# Substitutions in a minibinder against RimM

The target is ribosome maturation factor RimM from *Ligilactobacillus salivarius*.

Target sequence: MNYYEVGKIVNTHGIKGELKIISKTDFPEDRFKPGNILYIRDNGKINSYEIKSHRTHKQFEMITFKGLENINLVENLKGKILEISEEQQENLSDGNYYHHQIIGLDVFSEDNNYIGVIKEIMSPGANDVWVVKRKGSSDLLLPAIKDVIKKIDLEQNKVIIELLDGLD

Starting binder sequence: MSRRERRIRRLREQALALVYAARDEPFPSEEEIEELFRFFLAYARSKGVKFSEEEIRRIFLQGLERARERYLRHGAPRPVPYHP

Predicted complex (target, then binder):
Amino acid sequence: MNYYEVGKIVNTHGIKGELKIISKTDFPEDRFKPGNILYIRDNGKINSYEIKSHRTHKQFEMITFKGLENINLVENLKGKILEISEEQQENLSDGNYYHHQIIGLDVFSEDNNYIGVIKEIMSPGANDVWVVKRKGSSDLLLPAIKDVIKKIDLEQNKVIIELLDGLD
Amino acid sequence: MSRRERRIRRLREQALALVYAARDEPFPSEEEIEELFRFFLAYARSKGVKFSEEEIRRIFLQGLERARERYLRHGAPRPVPYHP
């Protein structure tokens, strides 16, 4: 079974078991979501931990593990690498897309008129916003919601959209 | 439509997209709206927009009004199964 690094524990924070993480994943909100399992190797043995809470603070992801809500229980995890299993990586991608799959897609209207290329993804809140770079025009911002994103076709490297009311 | 008017319209459209995407439910609070404005301002500056902060706020509030109208008419946004 292969494992994949998603972050590194760089320090503890406070006395209630919070861990400061530098993320190595394109999907920190997914990978560090409460209820998900992370793996840490210790002396050649891999151990599993369930995430209880997650928040983002500046460039760090801050997590706690279920049942380890005290600094004395997590202090020895400082410096450890956080991993996910190959199965977790595959399962999350079955119904979800990675950022690298979306960046670079050509954007078309439902009438098949070319609009631009997705160059960036922003996360202002609950839903992402896809930034479409257009030739000779300002960026078009697309909320990643069902009303706007109609079809994602990775084989043809394109996405079909419908613009929100008020974007015309 | 003048070049200036086109830039204002596009900024308003960008503000609408950001605000409507920000939260599934409930519609953003006053504190969250201020945070979204600061995010929008930083984004606009990164793209070379030179309007004053006050003018950018006025444009943002126009986009916010449109996002609120959409929220009232259509409800909260429904996310694509894609996950960041």

All structures and effects on binding are computational predictions, not measurements.

## 1. Phe39→Gln and Pro84→Arg

Engineered into the starting binder, Phe39→Gln and Pro84→Arg are predicted to tighten binding. In helix 2, Gln39 keeps the phenylalanine's contact with target Pro124 but not with Met122, which binder Leu18 now reaches. At the C-terminus, Arg84 rests against target His99, as the proline did. These contacts do not readily explain the gain. The mutant becomes the parent for further substitutions.

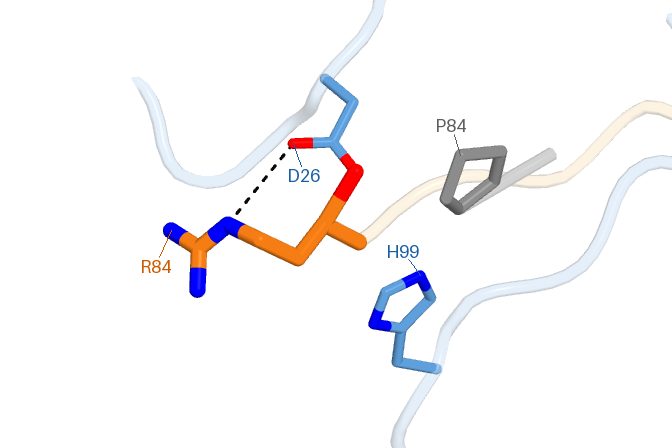
Pro84→Arg near target Asp26 and His99, with the old binder overlaid on the new pose, the old side chain gray, the new one orange and target residues blue. Here and below, any dashes link polar atoms that lie close in one sampled model; the discussion ignores those that don't recur across predictions.

## 2. Glu13→Asn, Leu18→Phe and Arg78→Glu

The predicted affinity of the Glu13→Asn, Leu18→Phe and Arg78→Glu mutant comes out far behind the parent's. Asn13 adds a hydrogen bond to the backbone of target Gly166, and loop residue 78 switches its salt bridge from target Asp147 to Lys146. Phe18 reaches target Leu141, but its helix 1 neighbours Gln14 and Ala17 lose contacts. The larger ring may unseat this helix, although its effect is not isolated.

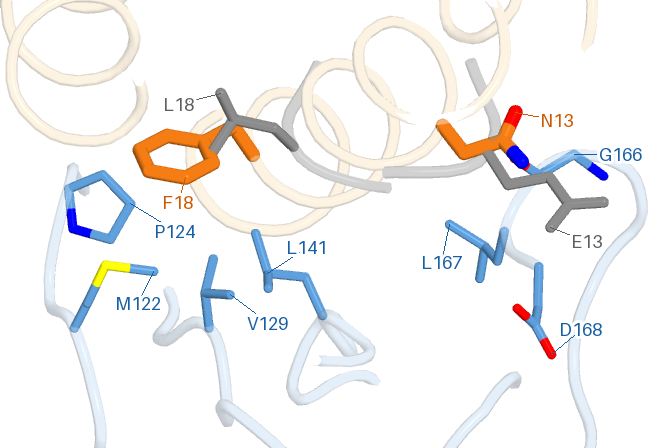
Leu18→Phe and Glu13→Asn with target Met122, Pro124, Leu141 and Gly166.

## 3. Glu13→Asn, Tyr82→Ser and His83→Arg

By the model's reckoning, the Glu13→Asn, Tyr82→Ser and His83→Arg mutant binds about as well as the parent, which is retained. Asn13 again bonds to target Gly166. In the binder's tail, the tyrosine's contacts with target His99, Asp128 and Trp130 give way to backbone hydrogen bonds from Ser82 and Arg83 along target Asp94 to Tyr97, possibly an even exchange.

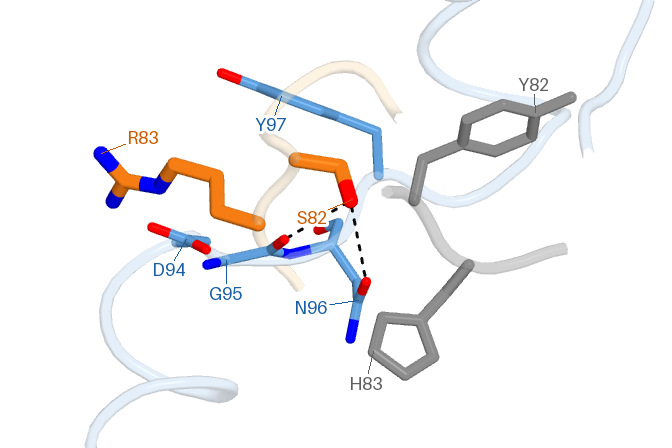
His83→Arg and Tyr82→Ser beside target Asp94 to Tyr97, with the old binder overlaid on the new pose.

## 4. Arg10→Asn, Glu13→Asn and Tyr43→Trp

Introduced together, Arg10→Asn, Glu13→Asn and Tyr43→Trp tighten predicted binding, and all are carried forward. Asn10 removes a positive charge near target Arg134 and hydrogen-bonds to target Ser138, while Asn13 bonds to the backbone of target Asp168. In helix 2, Trp43 still covers target Met122 and Leu141 but bonds to Glu120 instead of Asp139. Relief of charge repulsion plausibly contributes, though no single substitution can be credited.

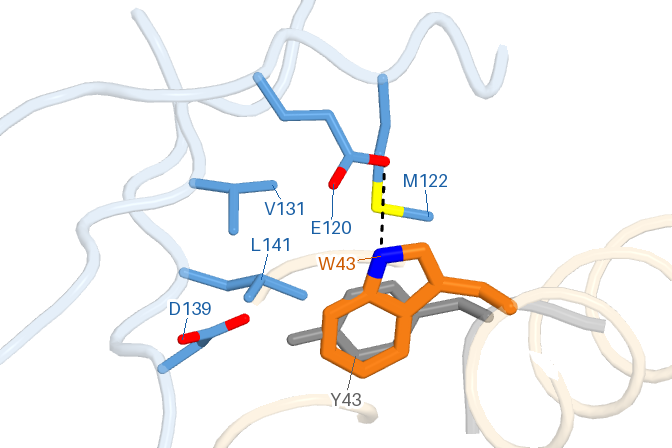
Tyr43→Trp among target Glu120, Met122, Asp139 and Leu141.

## 5. Leu16→Tyr, Arg78→Glu and Tyr82→Ser

Set against the parent, the Leu16→Tyr, Arg78→Glu and Tyr82→Ser mutant comes out slightly ahead in computed affinity and replaces it. In helix 1, Tyr16 covers more of target Leu164 to Leu167 than leucine did and hydrogen-bonds to the Asp165 backbone there. Glu78 pairs with target Lys146 in place of Asp147. Ser82 loses the ring's contact with target Trp130, but hydrogen-bonds to target His99 and Asp128, which may compensate.

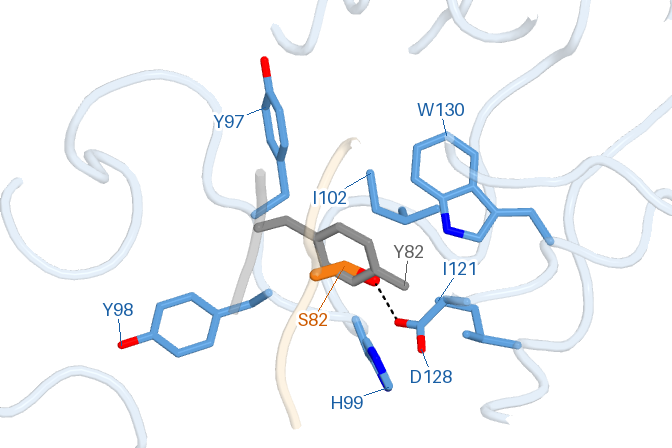
Tyr82→Ser with target Tyr97, His99, Asp128 and Trp130.

## 6. Ala22→Val and Arg70→Glu

The model makes the Ala22→Val and Arg70→Glu mutant a far weaker binder than the parent. Val22 loses the alanine's backbone hydrogen bond with target Ala126, perhaps because a branched side chain hinders close approach. In helix 3, Arg70 formed salt bridges with target Asp147 and Asp165, whereas Glu70 finds no lasting partner and is probably repelled. Either substitution could account for the loss.

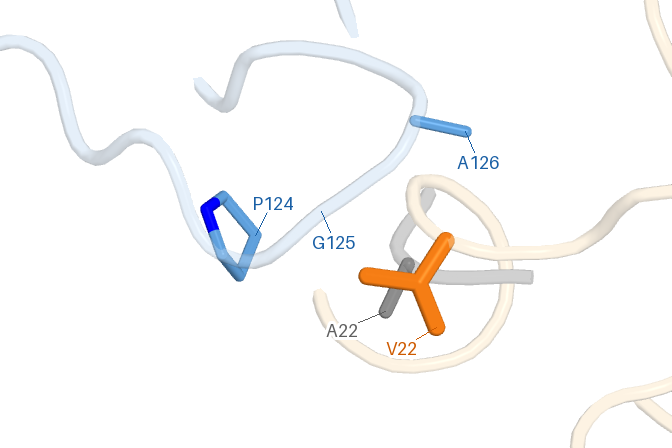
Ala22→Val beside target Pro124, Gly125 and Ala126.

## 7. Pro79→Gln and Pro81→Ile

Built into the parent's tail, Pro79→Gln and Pro81→Ile are expected to loosen binding. Where Pro79 only grazed the target, Gln79 bonds to the backbone of target Ala126. Ile81 keeps the backbone bond with target Tyr97 and adds packing against target Phe27 and Asn96, although binder Glu78 loses its salt bridge. Proline restricts the backbone, so a more flexible tail may cost more than the new contacts return.

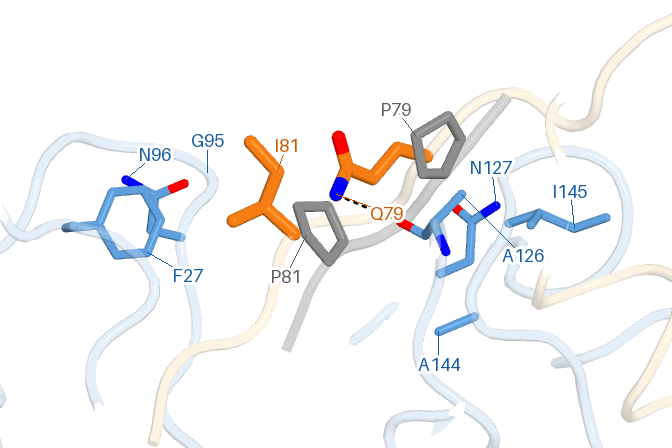
Pro81→Ile and Pro79→Gln with target Phe27, Asn96 and Ala126.

## 8. Ala22→His, Val80→Ile and Pro81→Asp

The modelled affinity of the Ala22→His, Val80→Ile and Pro81→Asp mutant falls far behind the parent's. The binder cannot be placed reliably, so only the old contacts offer clues. Ala22 lies against target Pro124 and Ala126, and Val80 nestles among target Tyr97, Trp130, Ile145 and Ile149. Larger residues may crowd either site, and losing Pro81 may slacken the tail.

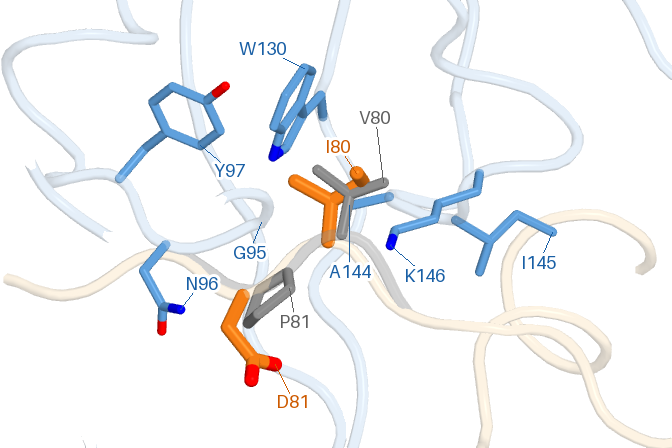
Val80→Ile and Pro81→Asp with target Tyr97, Trp130, Ala144 and Ile145.

## 9. Arg9→Lys and Glu78→Lys

As modelled, the Arg9→Lys and Glu78→Lys mutant is about as good a binder as the parent, which stays in place. Lys9 touches target Asp168, as the arginine did. Lys78 gives up the salt bridge with target Lys146 but keeps the packing and backbone hydrogen bond, suggesting that charge matters little at this position.

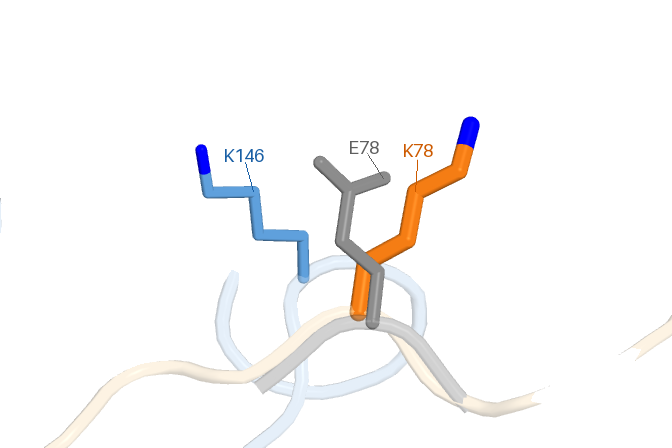
Glu78→Lys beside target Lys146.

## 10. Arg66→Lys and Ser82→Thr

Engineered into the parent, Arg66→Lys and Ser82→Thr loosen predicted binding. In helix 3, Lys66 retains the hydrogen bond to target Gly166 but loses the packing there and the salt bridge with target Asp168. Thr82 gains contact with target Trp130 and drops the bond to His99. Arginine's broad guanidinium group may bridge partners that lysine cannot, but the threonine could equally be responsible.

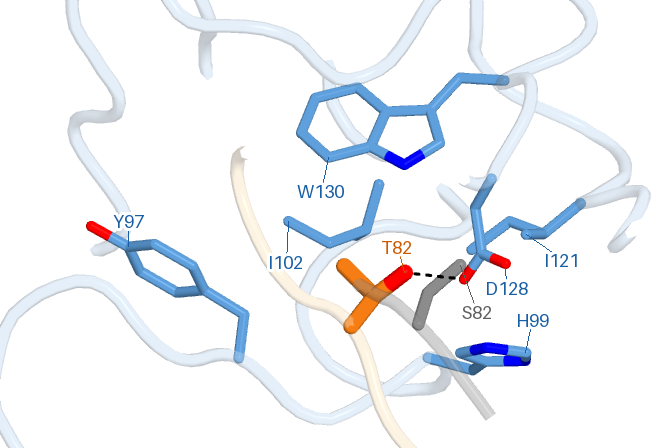
Ser82→Thr with target Tyr97, His99, Asp128 and Trp130.

## 11. Gln39→Tyr and Arg70→Tyr

In computed affinity, the Gln39→Tyr and Arg70→Tyr mutant trails the parent. Tyr39 lies along target Met122 to Pro124 and bonds to the backbone there, where glutamine made only glancing contact. Tyr70 still touches target Leu164 but cannot form the salt bridges with target Asp147 and Asp165. Together with mutant 6, this suggests that the acidic patch favors a positive partner.

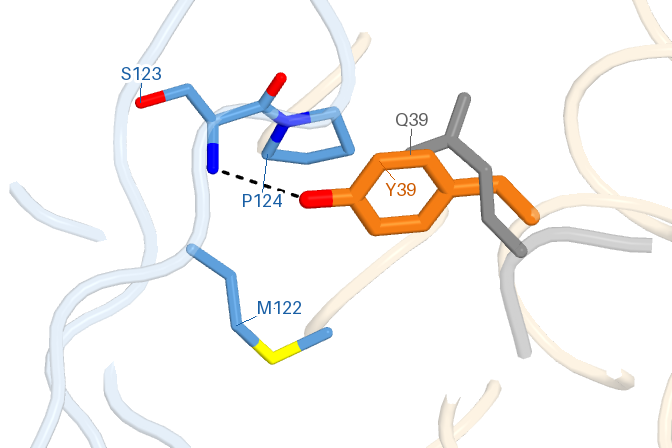
Gln39→Tyr beside target Met122, Ser123 and Pro124.

## 12. Arg23→Phe and His83→Lys

By the model's estimate, the Arg23→Phe and His83→Lys mutant binds about as well as the parent, and it is not carried forward. Loop residue 23 only skims the target in either form. Lys83 touches target Asn96 but loses the histidine's hydrogen bonds, including backbone bonds with target Tyr97 and His99. New contacts from binder Asp24 to target Arg55 and His57 may offset this and the backbone bonds lost at binder Ala22 and Val80.

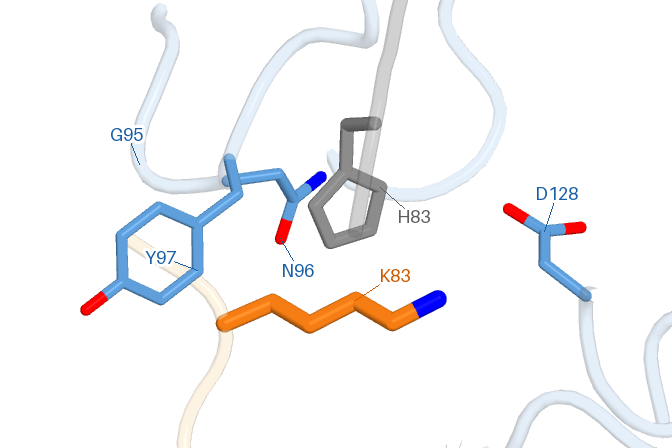
His83→Lys near target Gly95, Asn96 and Tyr97, with the old binder overlaid on the new pose.

## 13. Tyr16→Trp, Pro77→Gln and Glu78→Leu

Placed in the parent, Tyr16→Trp, Pro77→Gln and Glu78→Leu are predicted to weaken binding. Trp16 bonds to the backbone of target Gly166 rather than Asp165, and helix 1 loses its contacts with target Asp168. Gln77 stays against target Ile145 and adds a bond to Asn127, while Leu78 forfeits the salt bridge with target Lys146. The bulkier ring or the loss of a stiffening proline may be the cause.

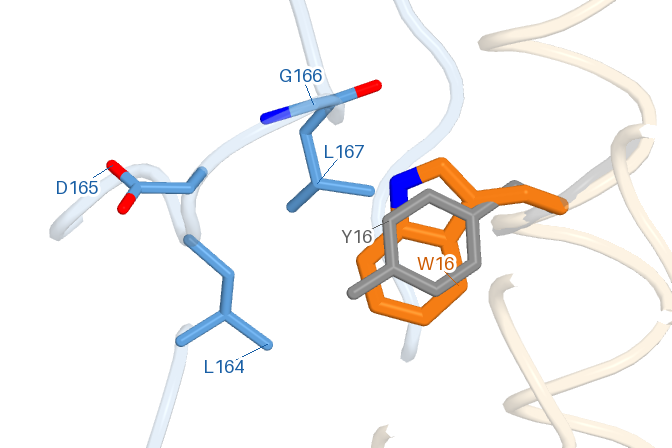
Tyr16→Trp alongside target Leu164 to Leu167.

## 14. Ala17→Leu and Ala21→Tyr

The predicted affinity of the Ala17→Leu and Ala21→Tyr mutant comes out far below the parent's, and no dependable binding geometry emerges. In the parent, Ala17 sits against target Leu141 and Pro143, while Ala21 touches the same proline and bonds through its backbone to target Asn127. This face of helix 1 probably leaves too little room for one or both larger residues.

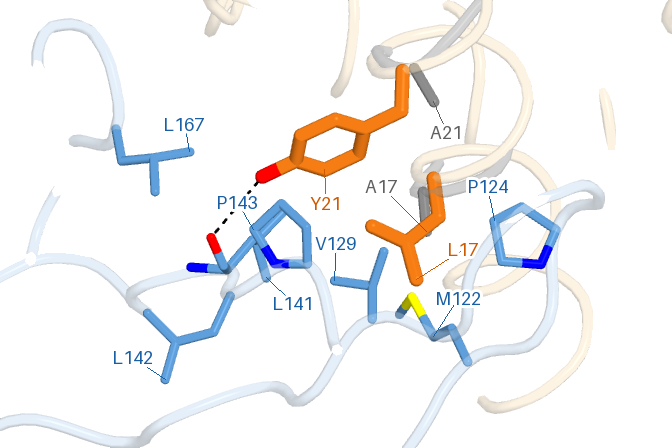
Ala21→Tyr and Ala17→Leu near target Val129, Leu141 and Pro143, with the old binder overlaid on the new pose.

## 15. Asn10→Tyr, Arg23→Leu and Trp43→Leu

The model rates the Asn10→Tyr, Arg23→Leu and Trp43→Leu mutant a much weaker binder than the parent. Tyr10 loses the hydrogen bond to target Ser138, and residue 23 remains peripheral. Leu43 touches only target Met122, giving up Glu120, Asp139 and Leu141. Leucine is smaller than tryptophan and has no side-chain hydrogen-bond donor, which may explain the drop, though Tyr10 could contribute.

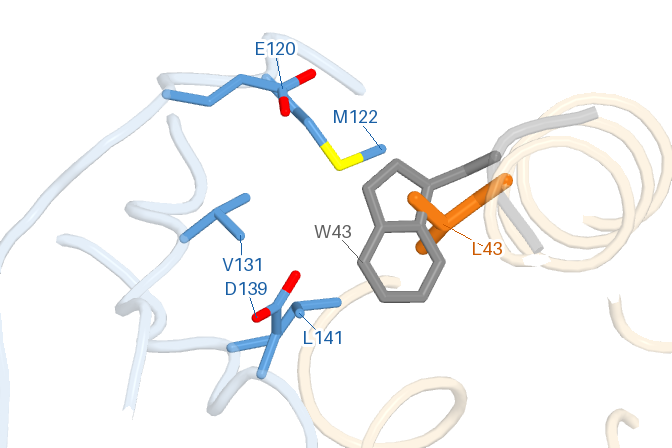
Trp43→Leu among target Glu120, Met122, Asp139 and Leu141.

## 16. Tyr16→Phe and Trp43→Tyr

Introduced into the parent, Tyr16→Phe and Trp43→Tyr roughly preserve predicted binding, and the parent is kept. Phe16 lacks the tyrosine's hydrogen bond but remains against target Gly166 and Leu167. Tyr43 covers target Met122 and Leu141 and bonds to Asp139 instead of Glu120, so either polar aromatic appears to serve. Helix 1 loses its contacts with target Asp168 here too, suggesting that they are dispensable.

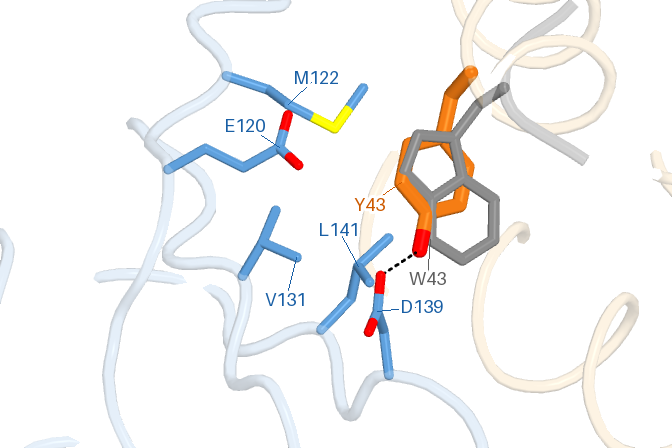
Trp43→Tyr among target Glu120, Met122, Asp139 and Leu141.

## What the predictions favor

The best design of the series is mutant 5, predicted to bind far better than the start and with a confidently modelled interface. It carries Arg10→Asn, Glu13→Asn, Leu16→Tyr, Phe39→Gln, Tyr43→Trp, Arg78→Glu, Tyr82→Ser and Pro84→Arg.

Final binder sequence: MSRRERRIRNLRNQAYALVYAARDEPFPSEEEIEELFRQFLAWARSKGVKFSEEEIRRIFLQGLERARERYLRHGAPEPVPSHR

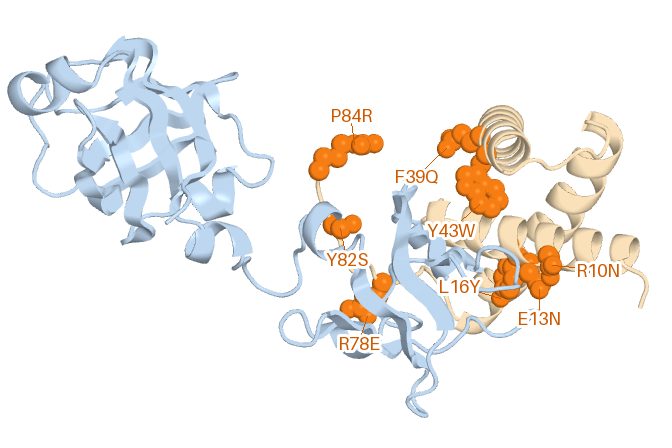
The final complex, with the target pale blue, the binder pale orange and side chains that differ from the start as orange spheres.

Because every mutant combines substitutions, preferences at single positions are inferences. On helix 1, the predictions favor alanine at 17, 21 and 22 and leucine at 18, close against target Pro124, Asn127, Leu141 and Pro143. Position 10 suits a neutral polar residue near target Arg134, and position 16 accepts tyrosine or phenylalanine.

On the other helices, they favor a hydrogen-bonding aromatic at 43, over target Met122 and Leu141, and arginines at 66 and 70, facing target Asp147, Asp165 and Asp168. In the tail, they favor valine at 80, beside target Tyr97 and Trp130, with prolines at 77, 79 and 81. Binder positions 78 and 83 are more permissive, and 82 accepts serine or tyrosine.

The predictions argue against enlarging the close-packed face of helix 1, shrinking residue 43 to leucine, removing the positive charge at 70 and replacing the prolines at 77, 79 and 81, even when the substitutes make additional contacts.